# Fitting a minibinder to shikimate kinase

This site on a Sphingobacteriaceae shikimate kinase mixes oily side chains with acidic and basic ones. A binder has to cover the nonpolar surface while finding partners for any charges it removes from water. The starting design has 65 residues, with two helices joined by a loop. All structures and binding outcomes here are computed, not measured.

Target sequence: MNRPIFLIGFMGSGKTTLGRKLANHLQKEFIDLDQLIVQRVGMSIPEYFERNGEHQFRILESQILKEQTAANVVISTGGGSPCYFDNMEWILRHGTAVYLHLTAKALHARLQQSKISNRPALKGLSGEELLQFIEEKLAEREPFYTRAHLHIDQLNTSVETLSKALQKYATAD

Starting binder: DDDDDEEIRRELLERLIAYLEQFEKQFNVLDDDGNKEFSPEDERAMAEFMEQYERLMKMLRALRK

Predicted structure:
């Protein structure tokens, strides 16, 4: 019960929003791994990619992930965090992994329906081409996500449902 | 060769996804109710995001052929 809870899943799955609510509900701290990375390097993650490349980012991400050994925390990971090196094995060994599942179609539909996405400045953001890239990236990452201890359908979950699932998992051991 | 092109494409896709993830978090795009007002700084950030998004999409399209 003291071990870290790692929330994993693709973007838009609610890792940060639901994760913050869960931490508050369980009286635990909330940690956003991406924010720790930004604090460490002093720039945005996309800017870091541009300057240093993906490989250097994944090394840094893995290092910061593995520093998260404190008790009583809920950790929102980046979408790629479980997918490199031995990161998923490390997560499974050091905490409880929770996969917040959202389909590529559901994610794309939300993006298309967003009024922000219809602003003239953002006109090129919607479309089937983006859906294809989301589907491809999610398919590549899903074998890592599905190794999680708990699988939660994001469309039909709440903080109470997630908390209940976590307690059930802990007692079934 | 094909392996190098695939690795370049994979890296470009990761960059695209990273930009989308930052944009989604910063502007709450997936939970937008349409009433949020944006500062001039927010509008600049949106323009910067779209510039990079379009650049990456163009590069990804070039690798499909």

Each step makes swaps in the current lead, the best binder so far. Residues belong to the binder unless marked as the target's.

## 1. E14M and Y53F

Seemingly, the E14M/Y53F variant's predicted affinity is far lower than the starting design's. In the first helix, E14 forms salt bridges with target R58, K137 and R141 and a hydrogen bond with target Y84. In the second, Y53 rests on target L125. The variant cannot be placed reliably. Losing the acid is a plausible cause, though Y53F may contribute.

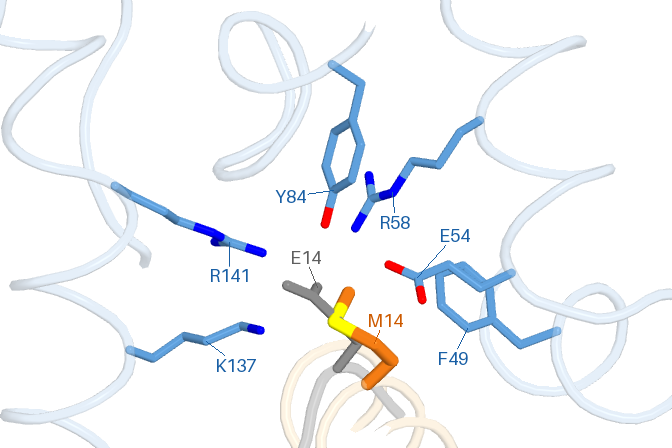
E14M near target R58, Y84, K137 and R141, with the old side chain gray, the new one orange and target residues blue. Only one of the repeated predictions is pictured each time, with dashes for its possible hydrogen bonds; only those that persist from model to model count as bonds in the text.

## 2. Q22R and R64Y

Provided Q22R and R64Y are present, the binder's hold is predicted to loosen. R22 still touches target S44 and P46 but lacks glutamine's hydrogen bond to that serine. Position 64 trades a salt bridge with target E129 for contact with target F133 and a hydrogen bond to target E136. The exchange apparently does not pay.

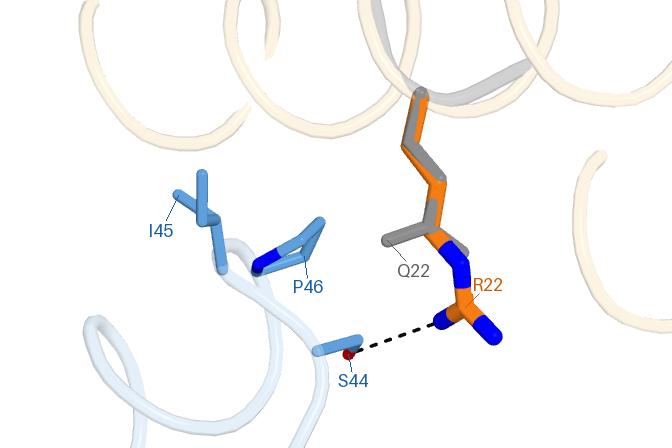
Q22R beside target S44, I45 and P46.

## 3. Y19F and Q22L

Y19F with Q22L seems to diminish predicted affinity sharply. Both original residues lie against target P46, and Q22 hydrogen-bonds to target S44. No trustworthy complex emerges once their polar groups are gone, suggesting that this patch needs more than oily contact.

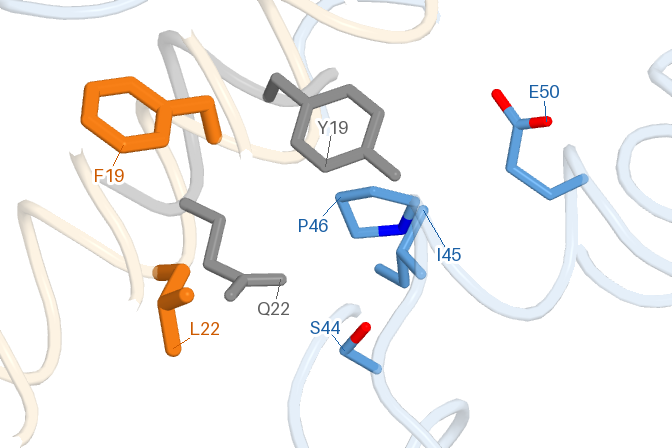
Q22L and Y19F, laid onto the earlier design's pose, near target S44, P46 and E50.

## 4. E11R and L20Q

In this model, E11R and L20Q appear to leave the binder much worse at binding the target. E11 only grazes target E54, while L20 sits against target M11. The variant's placement is uncertain, but a polar amide may be costly to bury beside methionine.

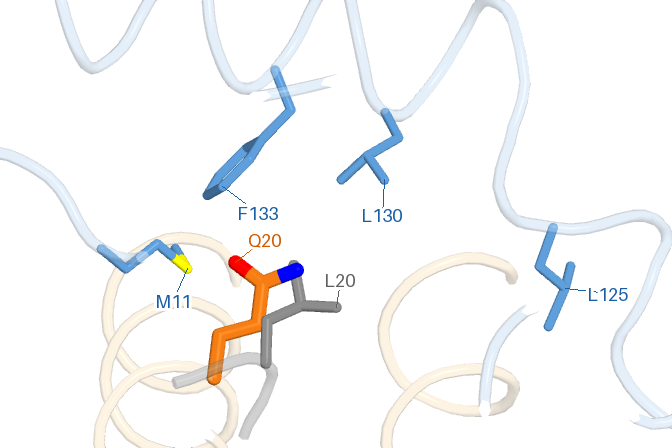
L20Q among target M11, L125, L130 and F133.

## 5. R15L and K36R

R15L and K36R, applied to the starting design, yield a tighter predicted binder. R15 touches target F49, whereas L15 fits against target P46, F49 and E50. Loop position 36 makes no lasting contact either way, so the leucine's fit is the likelier explanation, though it is not tested alone. Both swaps enter the current lead.

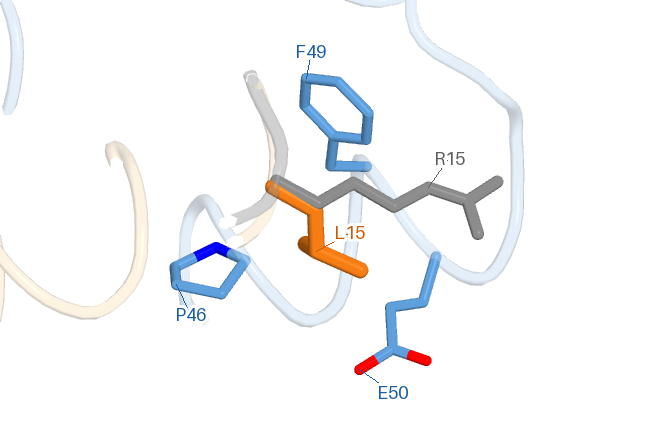
R15L beside target P46, F49 and E50.

## 6. L13I and F38W

The L13I/F38W variant's predicted affinity is seemingly about the same as the current lead's. I13 keeps target F133 but loses target E136 and K137, while W38 meets target I116 and R119 as phenylalanine does. New packing by L16 and I17 may offset the loss. Neither swap is kept.

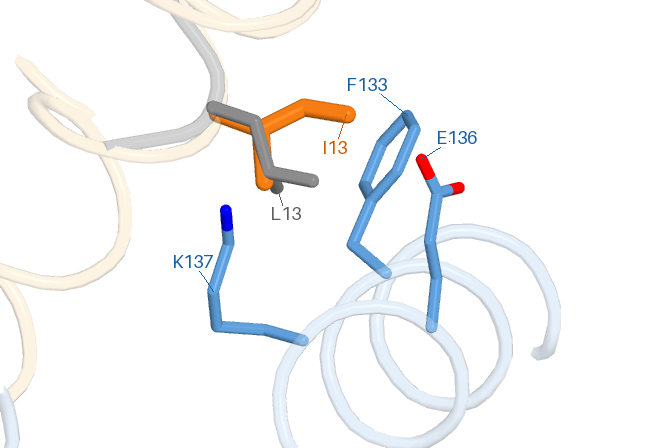
L13I near target F133, E136 and K137.

## 7. L20W and F49Y

With L20W and F49Y present, the binder's hold is expected to loosen. W20 reaches beyond target M11 to target L111 and I134, and binder position 49 stays on target L125. Elsewhere, V29, D31 and M46 lose contacts while L16 and D32 gain some, so the bulky ring may shift the fit. The current lead stands.

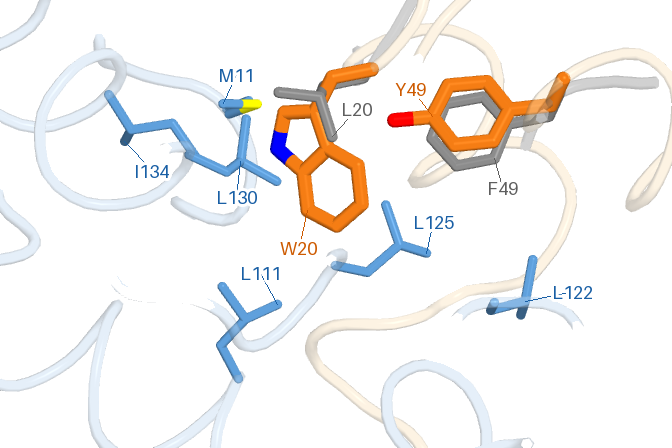
L20W and F49Y among target M11, L111, L125 and I134.

## 8. L15Y and D32I

L15Y with D32I seems to diminish computed affinity. Y15 retains target P46 and F49 but loses target E50, which also parts from Y19 and R55. In the loop, I32 gives up aspartate's contact with target I116. Either disturbance could explain the decline.

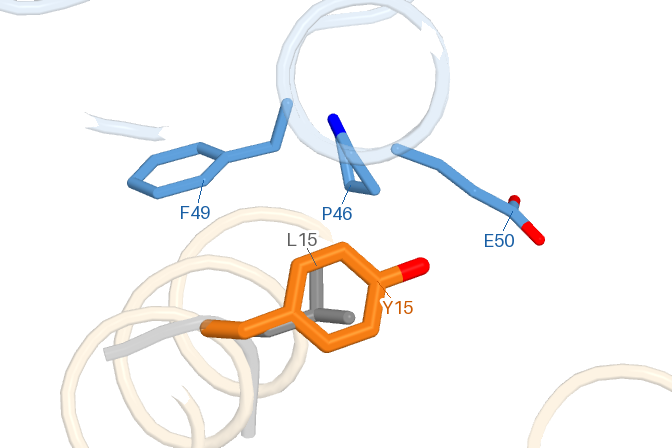
L15Y beside target P46, F49 and E50.

## 9. E14L and E43A

In this model, E14L and E43A appear to leave the binder far worse at binding. The swaps remove the charges that pair E14 with target R58, K137 and R141, and E43 with target R119. No dependable bound arrangement results. As in step 1, an oily residue at 14 probably suits the basic cluster poorly.

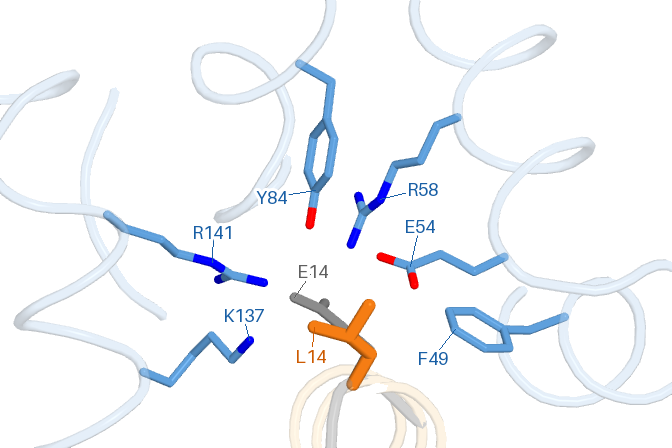
E14L, laid onto the earlier design's pose, near target R58, Y84, K137 and R141.

## 10. L15A and L16M

L15A and L16M, applied to the current lead, yield a looser predicted binder. A15 no longer reaches target P46, F49 and E50. M16 settles against target L130 and F133, where leucine only skims the latter, but that gain apparently cannot cover the loss.

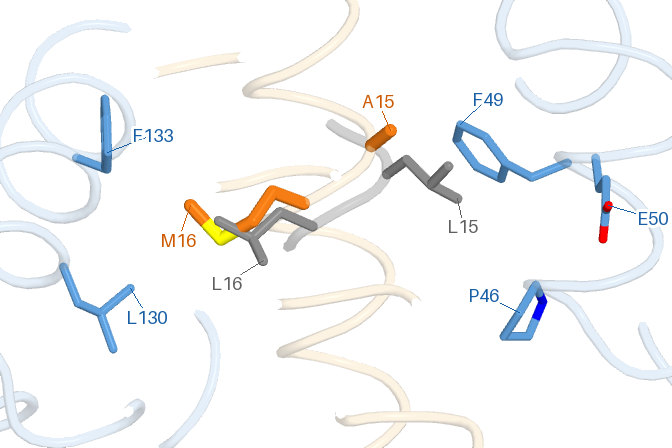
L15A and L16M with target P46, F49, E50, L130 and F133.

## 11. L30G and M50L

Seemingly, the L30G/M50L variant's modelled affinity roughly matches the current lead's. Glycine gives up the loop leucine's packing against target G12, L107, R110 and L111, but its backbone hydrogen-bonds to that arginine. Position 50 keeps target L122 and exchanges target L125 for A121. The changes may balance, and neither is carried forward.

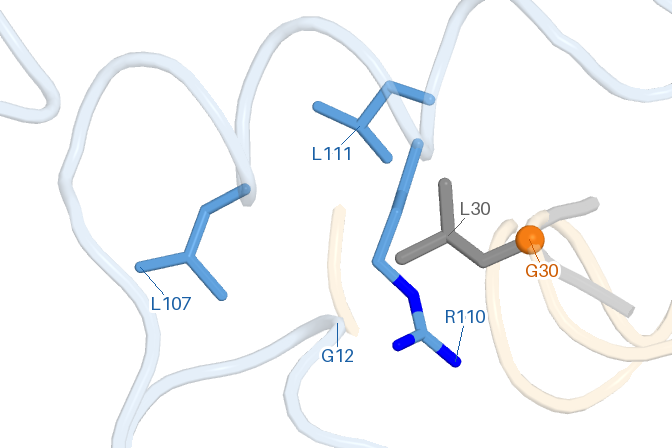
L30G among target G12, L107, R110 and L111.

## 12. E43R and R64A

Provided E43R and R64A are present, the modelled hold loosens. Reversing the charge at 43 ends the salt bridge with target R119 and may repel it. A64 loses arginine's salt bridge to target E129 and hydrogen bond to target Q132. This step cannot separate those costs.

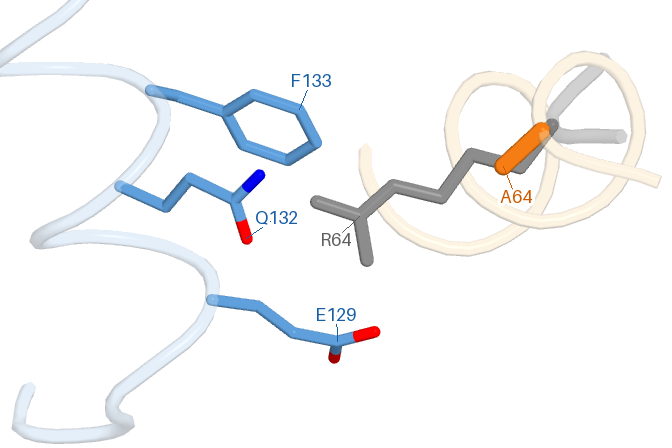
R64A near target E129, Q132 and F133.

## 13. L20H and E24G

L20H with E24G seems to diminish predicted affinity greatly. In the current lead, L20 leans on target M11 and E24 only brushes target G12. The variant has no reliable placement. Histidine may be too polar here, and glycine may destabilize the helix.

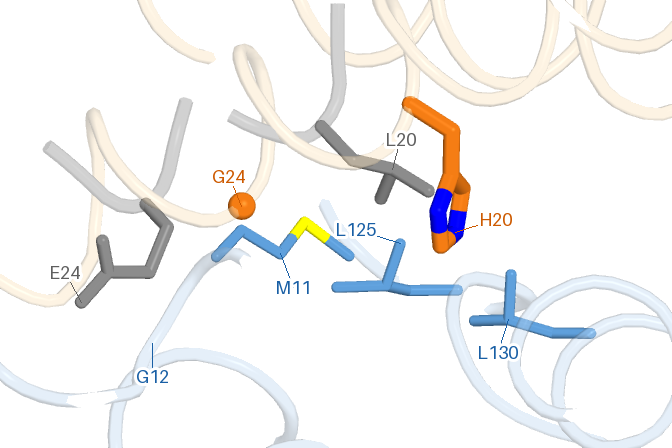
L20H and E24G, laid onto the earlier design's pose, near target M11, G12 and L125.

## 14. R9E and V29L

In this model, R9E and V29L appear to leave the binder worse at binding. E9 loses arginine's salt bridge with target E136, and R64 switches to that acid from target E129. L29 keeps target I116 and adds target L111. An extra negative charge near the target's acids may outweigh the added packing.

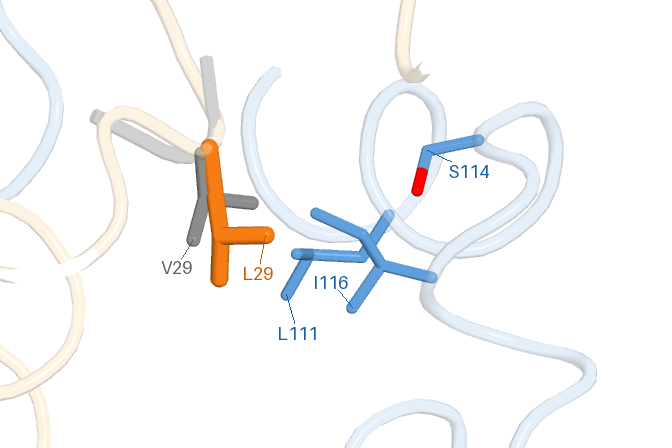
V29L beside target L111, S114 and I116.

## 15. E14D and R64A

E14D and R64A yield a binder predicted to be about equivalent to the current lead. The shorter D14 keeps its links to target Y84 and K137 but not to target R58 and R141. A64 again makes no lasting contact. An acid at 14 may suffice without every bridge, and E43R now looks the likelier cause in step 12. Neither swap is kept.

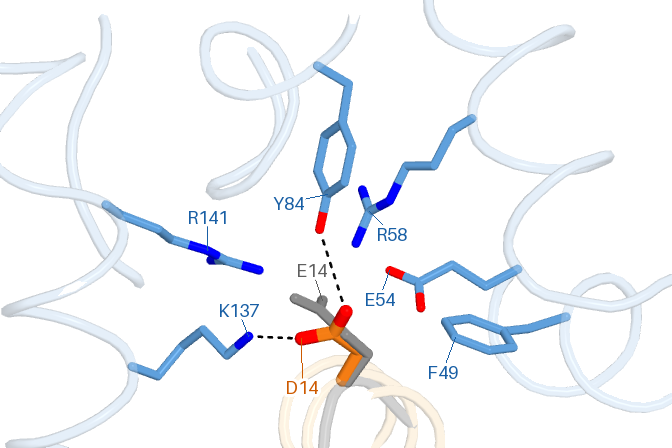
E14D near target R58, Y84, K137 and R141.

## 16. R9Q and E24N

The R9Q/E24N variant's computed affinity is seemingly about the same as the current lead's. Q9 loses the bridge to target E136, which R64 again takes up, and N24 only skims target M11 and G12. Set beside step 14, this suggests that position 9 tolerates a neutral residue better than an acid. The current lead stands.

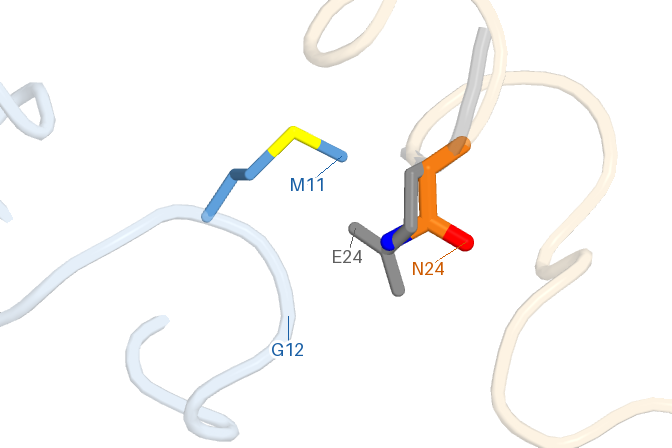
E24N beside target M11 and G12.

## 17. R10A and I17F

With R10A and I17F present, the binder's hold is predicted to tighten. I17 touches target K137, whereas F17 also nestles among target F10, M11, F133 and I134. E21 gains a hydrogen bond to the backbone of target G79. Position 10 has no persistent contact in the current lead or the variant, so the ring's fit in an oily pocket is the likely, though unisolated, cause. Both swaps are kept.

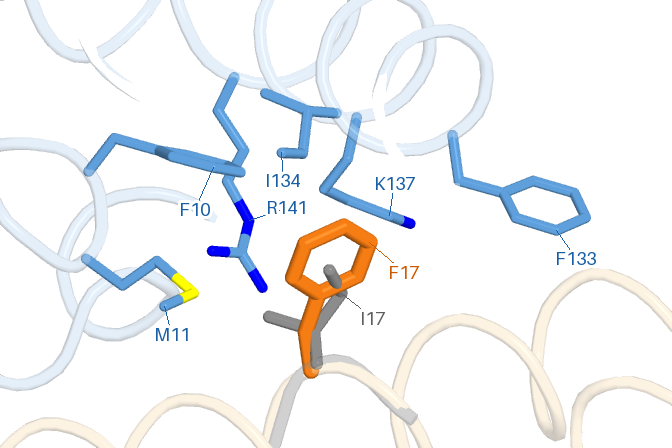
I17F among target F10, M11, F133, I134 and K137.

## What the target wants

The best design overall carries R10A, R15L, I17F and K36R. It is predicted to bind better than the start, with a confidently modelled interface.

Final binder: DDDDDEEIRAELLELLFAYLEQFEKQFNVLDDDGNREFSPEDERAMAEFMEQYERLMKMLRALRK

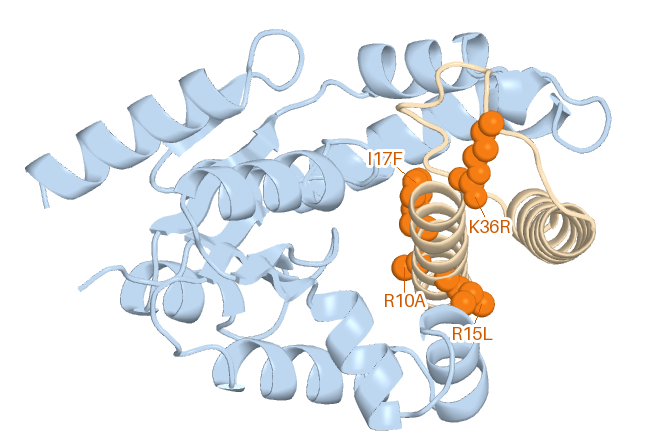
The whole final complex, with the target pale blue, the binder pale orange and side chains that differ from the start as orange spheres.

Because the swaps come in pairs, preferences at single positions are inferences. The predictions favor a first helix with an aromatic ring at 17 for the pocket around target F10 and F133, leucine at 15 against target P46 and F49, and leucine at 20 beside target M11. They also favor an acid at 14 facing target Y84 and K137, glutamine at 22 near target P46, and, on the second helix, an acid at 43 for target R119.

Positions 13, 30, 38 and 50 appear more forgiving. The predictions argue against an oily residue at 14, a polar or oversized one at 20, a tiny or much bulkier one at 15, and charge reversal at 9 or 43. Overall, they favor nonpolar side chains sized to their pockets, with acids kept opposite the target's basic groups.